# Redesigning a nanobody against a DsrE/DsrF/DsrH-like protein

Target, a DsrE/DsrF/DsrH-like protein from Micrococcales: MSDLKIAVVILETLENNNARVYRGLKTALEFKAAGDDVIVMFDGSGVETLAKIADAGHPMNGLISALGDTIIGACEFCAKSHKVFEPIRDGGFPLLSDNGGEASVRKLVVDGYQIMNF

Starting binder, a 124-residue nanobody: QVQLQESGGGLVQPGGSLRLSCAASGFTLSVRDMSWVRQAPGEGREWVSDIRGFEGDTFYADSVKGRFTIARDNVKNTLYLLMDSLKSDDTAVYYCARSWRGLGKDGKPTYLHWGQGTQVTVSS

Modelled complex:
Amino acid sequence: MSDLKIAVVILETLENNNARVYRGLKTALEFKAAGDDVIVMFDGSGVETLAKIADAGHPMNGLISALGDTIIGACEFCAKSHKVFEPIRDGGFPLLSDNGGEASVRKLVVDGYQIMNF
Amino acid sequence: QVQLQESGGGLVQPGGSLRLSCAASGFTLSVRDMSWVRQAPGEGREWVSDIRGFEGDTFYADSVKGRFTIARDNVKNTLYLLMDSLKSDDTAVYYCARSWRGLGKDGKPTYLHWGQGTQVTVSS
């Protein structure tokens, strides 16, 4: 089928009319629709984005629903330091902490993913 | 295409051991939270064990603690359930499943992909 392994890492907040985040989530959806092994991780300031758009009332929530379990989680340390730990946990998203409390990007590369940062 | 295929079930006597395997394709097992779930005849699904994708932490239902071990081989992209000290109450079809909790109420996992199951029968 498809040989591509892509990790879309969302690093940005929803500034600039949500453009960078929107591009990243749509890119992940393109790979998903093609049958590729694609995952989405929220890291850095992007954890604030997940907390906002995971709310069912947010205009971009449909992208979260369409991605479904393509979203593997968010950096736990980042979620705590950006004060969005509880909304992410309560939304049911994994909080990733394998690198001293942070999500390991190196693990994604070791596991064979090409990284695309947004 | 995400696929999960369980194997390794069979008939064993009480006190016996089995190793179940779950071959995964279409996704990378080591970045996913994975579960073993079982279903006895006429019963609902019962959670057995979890392994977290990034952390590798393992969790077990009280009914199987100390007897069952969940493990994975990231090179073979395969999940295992090592079952020791089997009891008649362990008789069930065993499924491996890719779990996810996003947008779910109560934070409970949703099992979006799972295999056909493998039968474990423990009888004297």

Residues are numbered sequentially along each chain, not by an antibody scheme. All structures and outcomes here were computed, and none was measured at the bench.

The site spanned helices, strands and loops of the target, and all three of the nanobody's binding loops (CDRs) reached it. CDR1 met the target's Lys5, Asp37, Lys107, Asp111 and Tyr113. CDR2 covered a hydrophobic patch of Met41, Ile72, Leu96 and Leu108 and the loop around Ser97. CDR3 lay against the target loops around Asp69 and Gly92. Each round made one change to the baseline, the best design so far.

1. E55G removed a CDR2 side chain, that of Glu55, which hydrogen-bonded to both the backbone and the side chain of the target's Ser97. This change tended to leave predicted binding alone, and the starting design remained the baseline. Gly55 only grazed the target's Asp98, while the binder's Gly53 gained a backbone hydrogen bond to target Lys107 and its Val31 settled against target Asp111. These gains may have offset the loss.

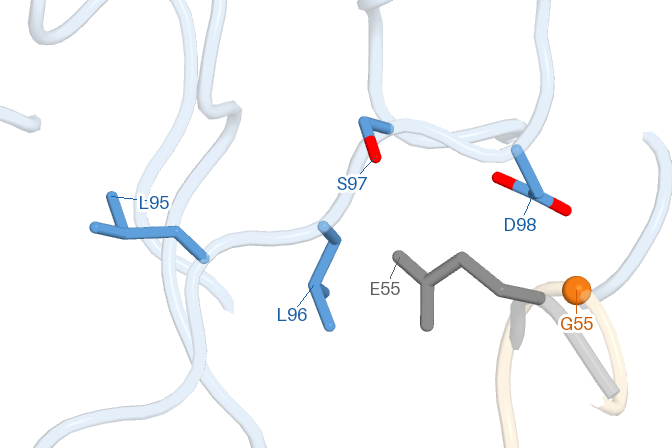
E55G near target Leu95 to Asp98, with the old residue in gray, the new one in orange and the target's residues in blue. The close-ups each come from a single predicted structure, whose polar contacts are dashed; the text goes by what most predictions agree on, which may be fewer bonds.

2. G104N added an amide side chain in CDR3, where Gly104 had no lasting contact with the target. The computed consequence was that binding held, and the change was not kept. Asn104 found no stable partner either, which probably explained the indifference.

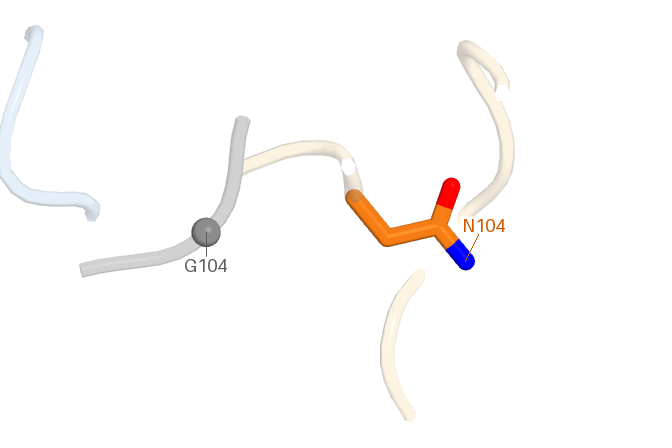
G104N, with the old binder laid onto the new pose and no target residue close enough to draw.

3. L112Q replaced a CDR3 leucine that rested against the target's Asp69. Predicted binding after L112Q was better than that of the baseline, and the change was carried forward. Gln112 still lay against Asp69 and added a hydrogen bond to its backbone. An amide probably suited this polar spot better than a hydrocarbon, which could offer no such bond.

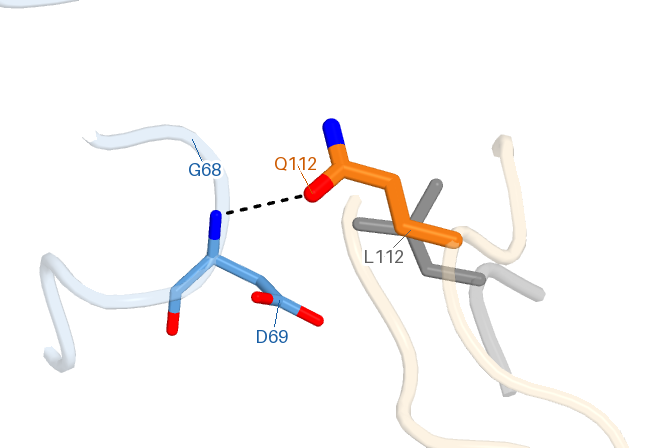
L112Q beside target Gly68 and Asp69.

4. E55S shortened Glu55, which in this baseline bonded to the target's Ser97 and also touched Asp98. The prediction: a worse binder, so glutamate stayed. Ser55 made no persistent contact, and the binder's Arg52 lost its hydrogen bond to the backbone of target Leu95. Lost reach alone could hardly be the reason, since glycine had been tolerated here, although on an earlier baseline.

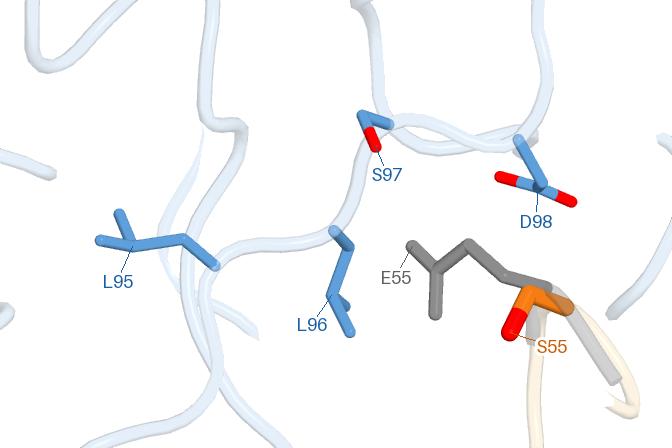
E55S near target Leu95, Leu96, Ser97 and Asp98.

5. E55H put an imidazole ring in place of the same glutamate, the partner of target Ser97 and Asp98. This change tended to worsen modelled binding and was dropped. His55 touched both residues and kept the bond to the Ser97 backbone, but not the one to its side chain. The binder's Arg52 again let go of target Leu95. Serine and histidine shared that loss and glycine did not, so the effect on neighbouring residues may have mattered.

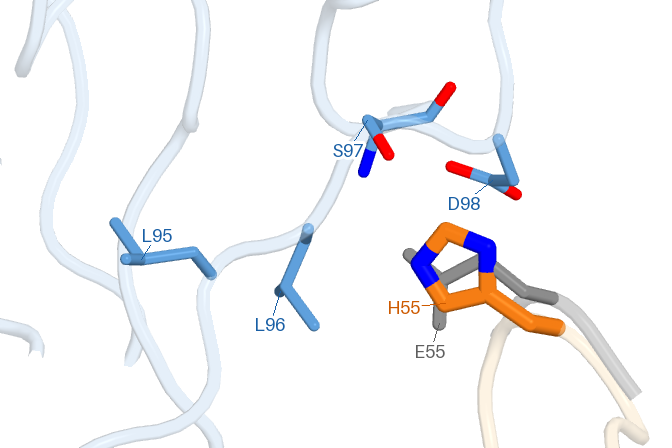
E55H beside the target loop from Leu95 to Asp98.

6. R52F exchanged that CDR2 arginine, hydrogen-bonded to the backbone of target Leu95, for an aromatic residue. The predicted consequence was that binding worsened, and Arg52 was retained. Phe52 had no settled contact, and the binder's Gln112 and His113 lost their hydrogen bonds to target Asp69. A phenyl ring cannot donate a conventional hydrogen bond, and the disturbance apparently spread to CDR3.

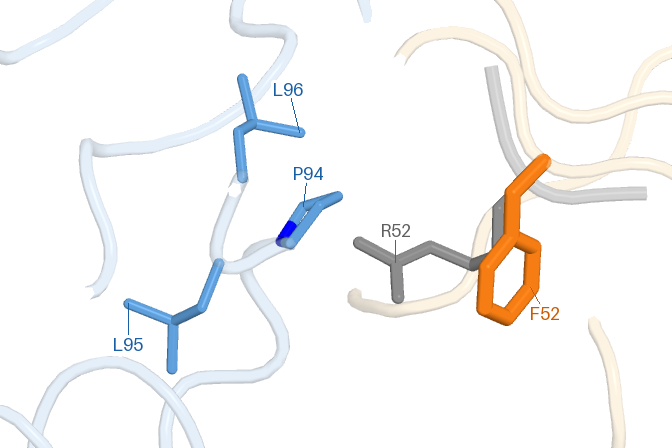
R52F near target Pro94, Leu95 and Leu96.

7. S30K placed a long, positive side chain in CDR1, where Ser30 hydrogen-bonded to target Asp111 and, through its backbone, to target Lys107. Computed binding after S30K was far worse than that of the baseline, which stood. Lys30 formed a salt bridge with Asp111, but the bond to Lys107 disappeared. Extra bulk and positive charge near Lys107 may have cost much more than the salt bridge returned.

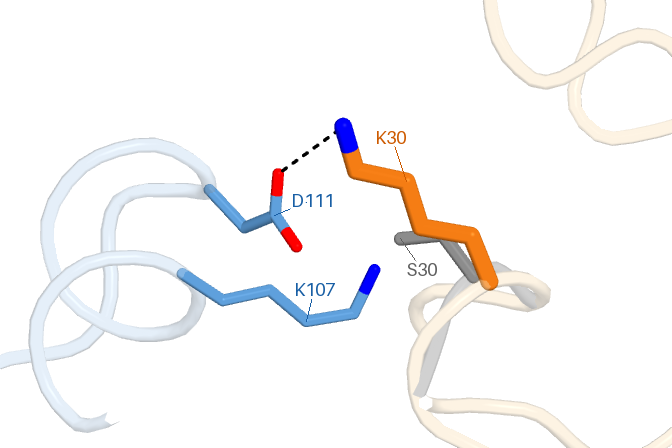
S30K with target Lys107 and Asp111.

8. R101Y swapped a CDR3 arginine that leaned on the target's Gly92 for tyrosine. The prediction: essentially no change in binding, and the baseline kept Arg101. Tyr101 merely brushed target Gly92 and Phe93, suggesting that neither the arginine's charge nor its packing contributed much at this stage.

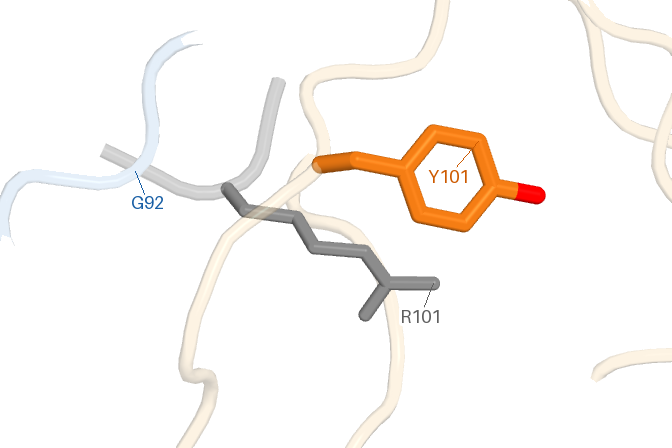
R101Y near target Gly92, with the old binder laid onto the new pose.

9. F54L altered Phe54 of CDR2, which nestled among the target's Ile72, Leu96, Asp98, Lys107 and Leu108. This change worsened predicted binding greatly and was discarded. Leu54 still reached Leu96, Asp98 and Leu108, but not Ile72 or Lys107. The binder's Ser30, Arg32 and Arg52 also lost contacts, with target Lys107, Ile72 and Leu95 respectively. A branched side chain, though hydrophobic, probably could not span the patch as the flat ring had.

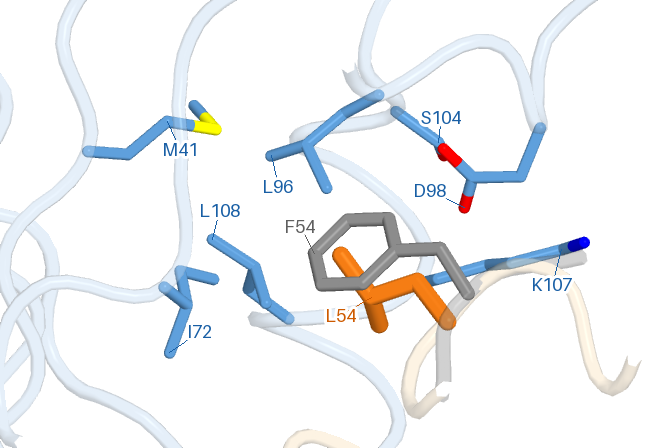
F54L among target residues including Ile72, Leu96, Asp98, Lys107 and Leu108.

10. F54A cut the same phenylalanine, seated on the patch around target Leu96 and Leu108, back to a methyl group. The modelled consequence was that binding worsened, so Phe54 stayed. Ala54 touched only target Asp98, again suggesting that the ring's coverage mattered. Alanine nevertheless cost less than leucine, so the penalty did not simply follow size. New contacts, such as a salt bridge from the binder's Arg32 to target Asp37, may have softened it.

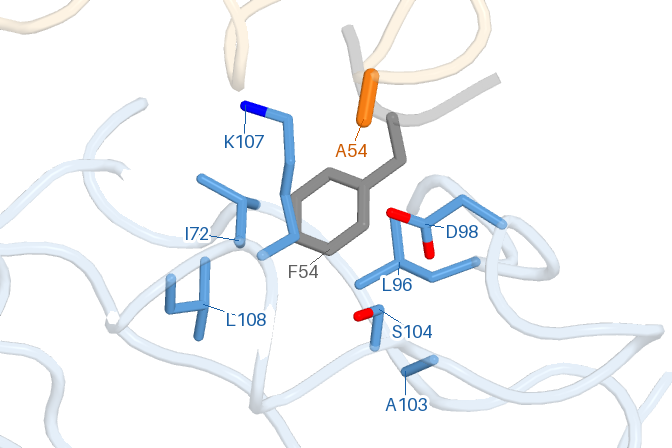
F54A with nearby target residues including Ile72, Leu96, Asp98, Lys107 and Leu108.

11. V31N made a CDR1 position polar, where Val31 had sat against the target's Ile39, Asp111 and Tyr113. Predicted binding after V31N was worse than that of the baseline, and valine was retained. Asn31 hydrogen-bonded to Tyr113 but gave up the packing, and the binder's neighbouring Ser30 lost its bond to Asp111. Nonpolar contact seemed to be worth more here than the new hydrogen bond.

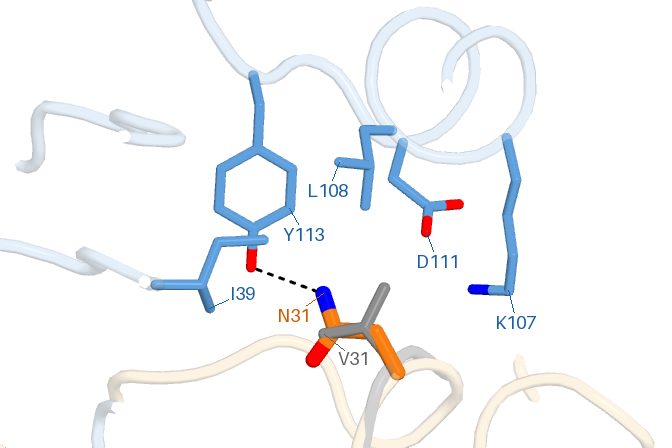
V31N near target Ile39, Lys107, Leu108, Asp111 and Tyr113.

12. G26R introduced arginine at the start of CDR1, where Gly26 only skimmed the target's Asp37. The computed result: binding much as before, and the change was not adopted. Arg26 formed a salt bridge with target Asp3. Charge pairs at the rim of an interface compete with water and often add little, which may have been the case here.

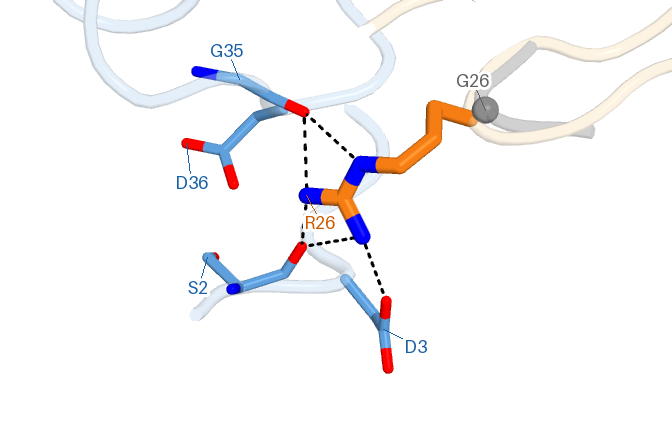
G26R near target Ser2, Asp3, Gly35 and Asp36.

13. G102F put a large aromatic residue in CDR3, where Gly102 had made only glancing contact with target Gly91 and Gly92. This change tended to improve predicted binding, and it joined L112Q in the baseline. Phe102 formed a backbone-to-backbone hydrogen bond with Gly92. The binder's Arg101 now bonded to the backbone of target Gly91 and rested on Phe93, while its Leu103 met target Gly92. Replacing a flexible glycine may have favored a loop shape that fitted the target more closely.

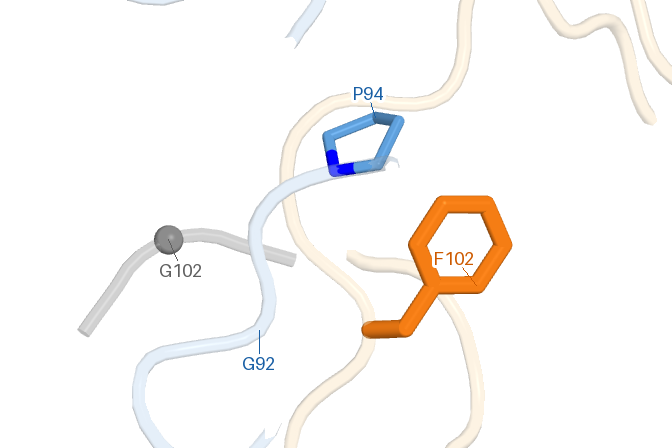
G102F beside target Gly92 and Pro94, with the old binder laid onto the new pose.

14. D33N neutralized Asp33 of CDR1, which scarcely reached the target's Pro94. The predicted consequence was that binding improved, and the change entered the baseline. Asn33 touched Pro94 just as lightly, so the contacts did not explain the gain. Removing a negative charge near a site rich in aspartates was one possible reason.

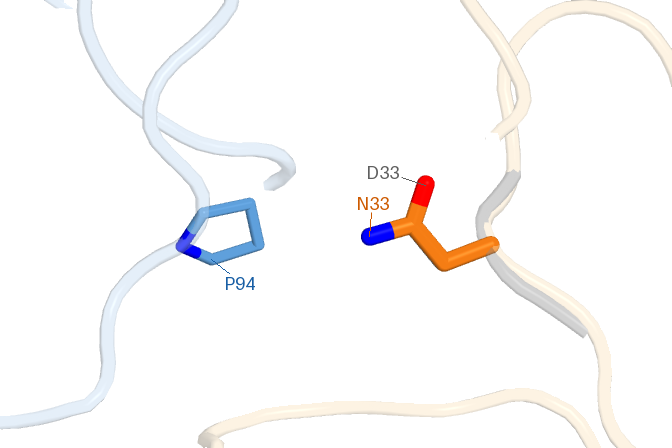
D33N near target Pro94.

15. W100F gave CDR3 a smaller ring in place of Trp100, which lay over target Gly68 and Asp69 and hydrogen-bonded to the Gly68 backbone. Modelled binding after W100F was worse than that of the baseline, so tryptophan stayed. Phe100 kept the packing but not the bond, and the binder's Arg101 and Phe102 lost contacts along target Gly91 to Phe93. The larger indole, with its NH donor, probably helped hold the loop in position.

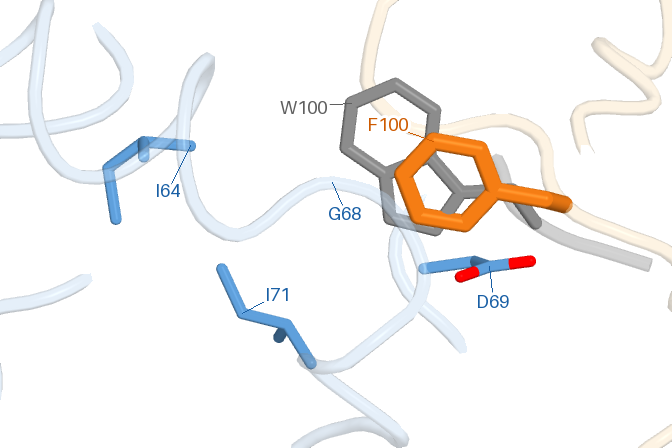
W100F near target Ile64, Gly68, Asp69 and Ile71.

The best design overall was D33N/G102F/L112Q, which was predicted to bind far better than the starting nanobody and had a confidently modelled interface.

Final sequence: QVQLQESGGGLVQPGGSLRLSCAASGFTLSVRNMSWVRQAPGEGREWVSDIRGFEGDTFYADSVKGRFTIARDNVKNTLYLLMDSLKSDDTAVYYCARSWRFLGKDGKPTYQHWGQGTQVTVSS

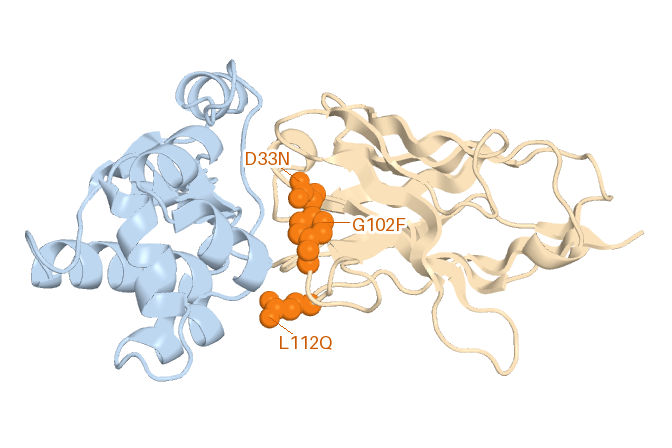
The whole final complex, with the target in pale blue, the binder in pale orange and the side chains of D33N/G102F/L112Q as orange spheres.

The predictions favored a binder anchored by the aromatic ring of Phe54 on the target's hydrophobic patch, where neither leucine nor alanine could substitute. In CDR1 they favored a small, polar Ser30 at target Lys107 and Asp111, a nonpolar Val31 against target Tyr113, and a neutral amide at position 33. In CDR3 they favored hydrogen bonds to the target's backbone, from Trp100 to Gly68, Phe102 to Gly92 and Gln112 to Asp69. The binder's Arg52 and Glu55 were best left in place, although glycine was tolerated at 55 and Arg52 was no longer among the final contacts. Its Thr28, Arg32, Arg98 and His113 also made polar contacts but were never varied. The changes to avoid, by these predictions, were shrinking the aromatic residues at 54 and 100, putting lysine at 30 and trading the packing at 31 for a hydrogen bond. The changes tried at 26, 101 and 104 made little difference, and a new salt bridge was no guarantee of better predicted binding.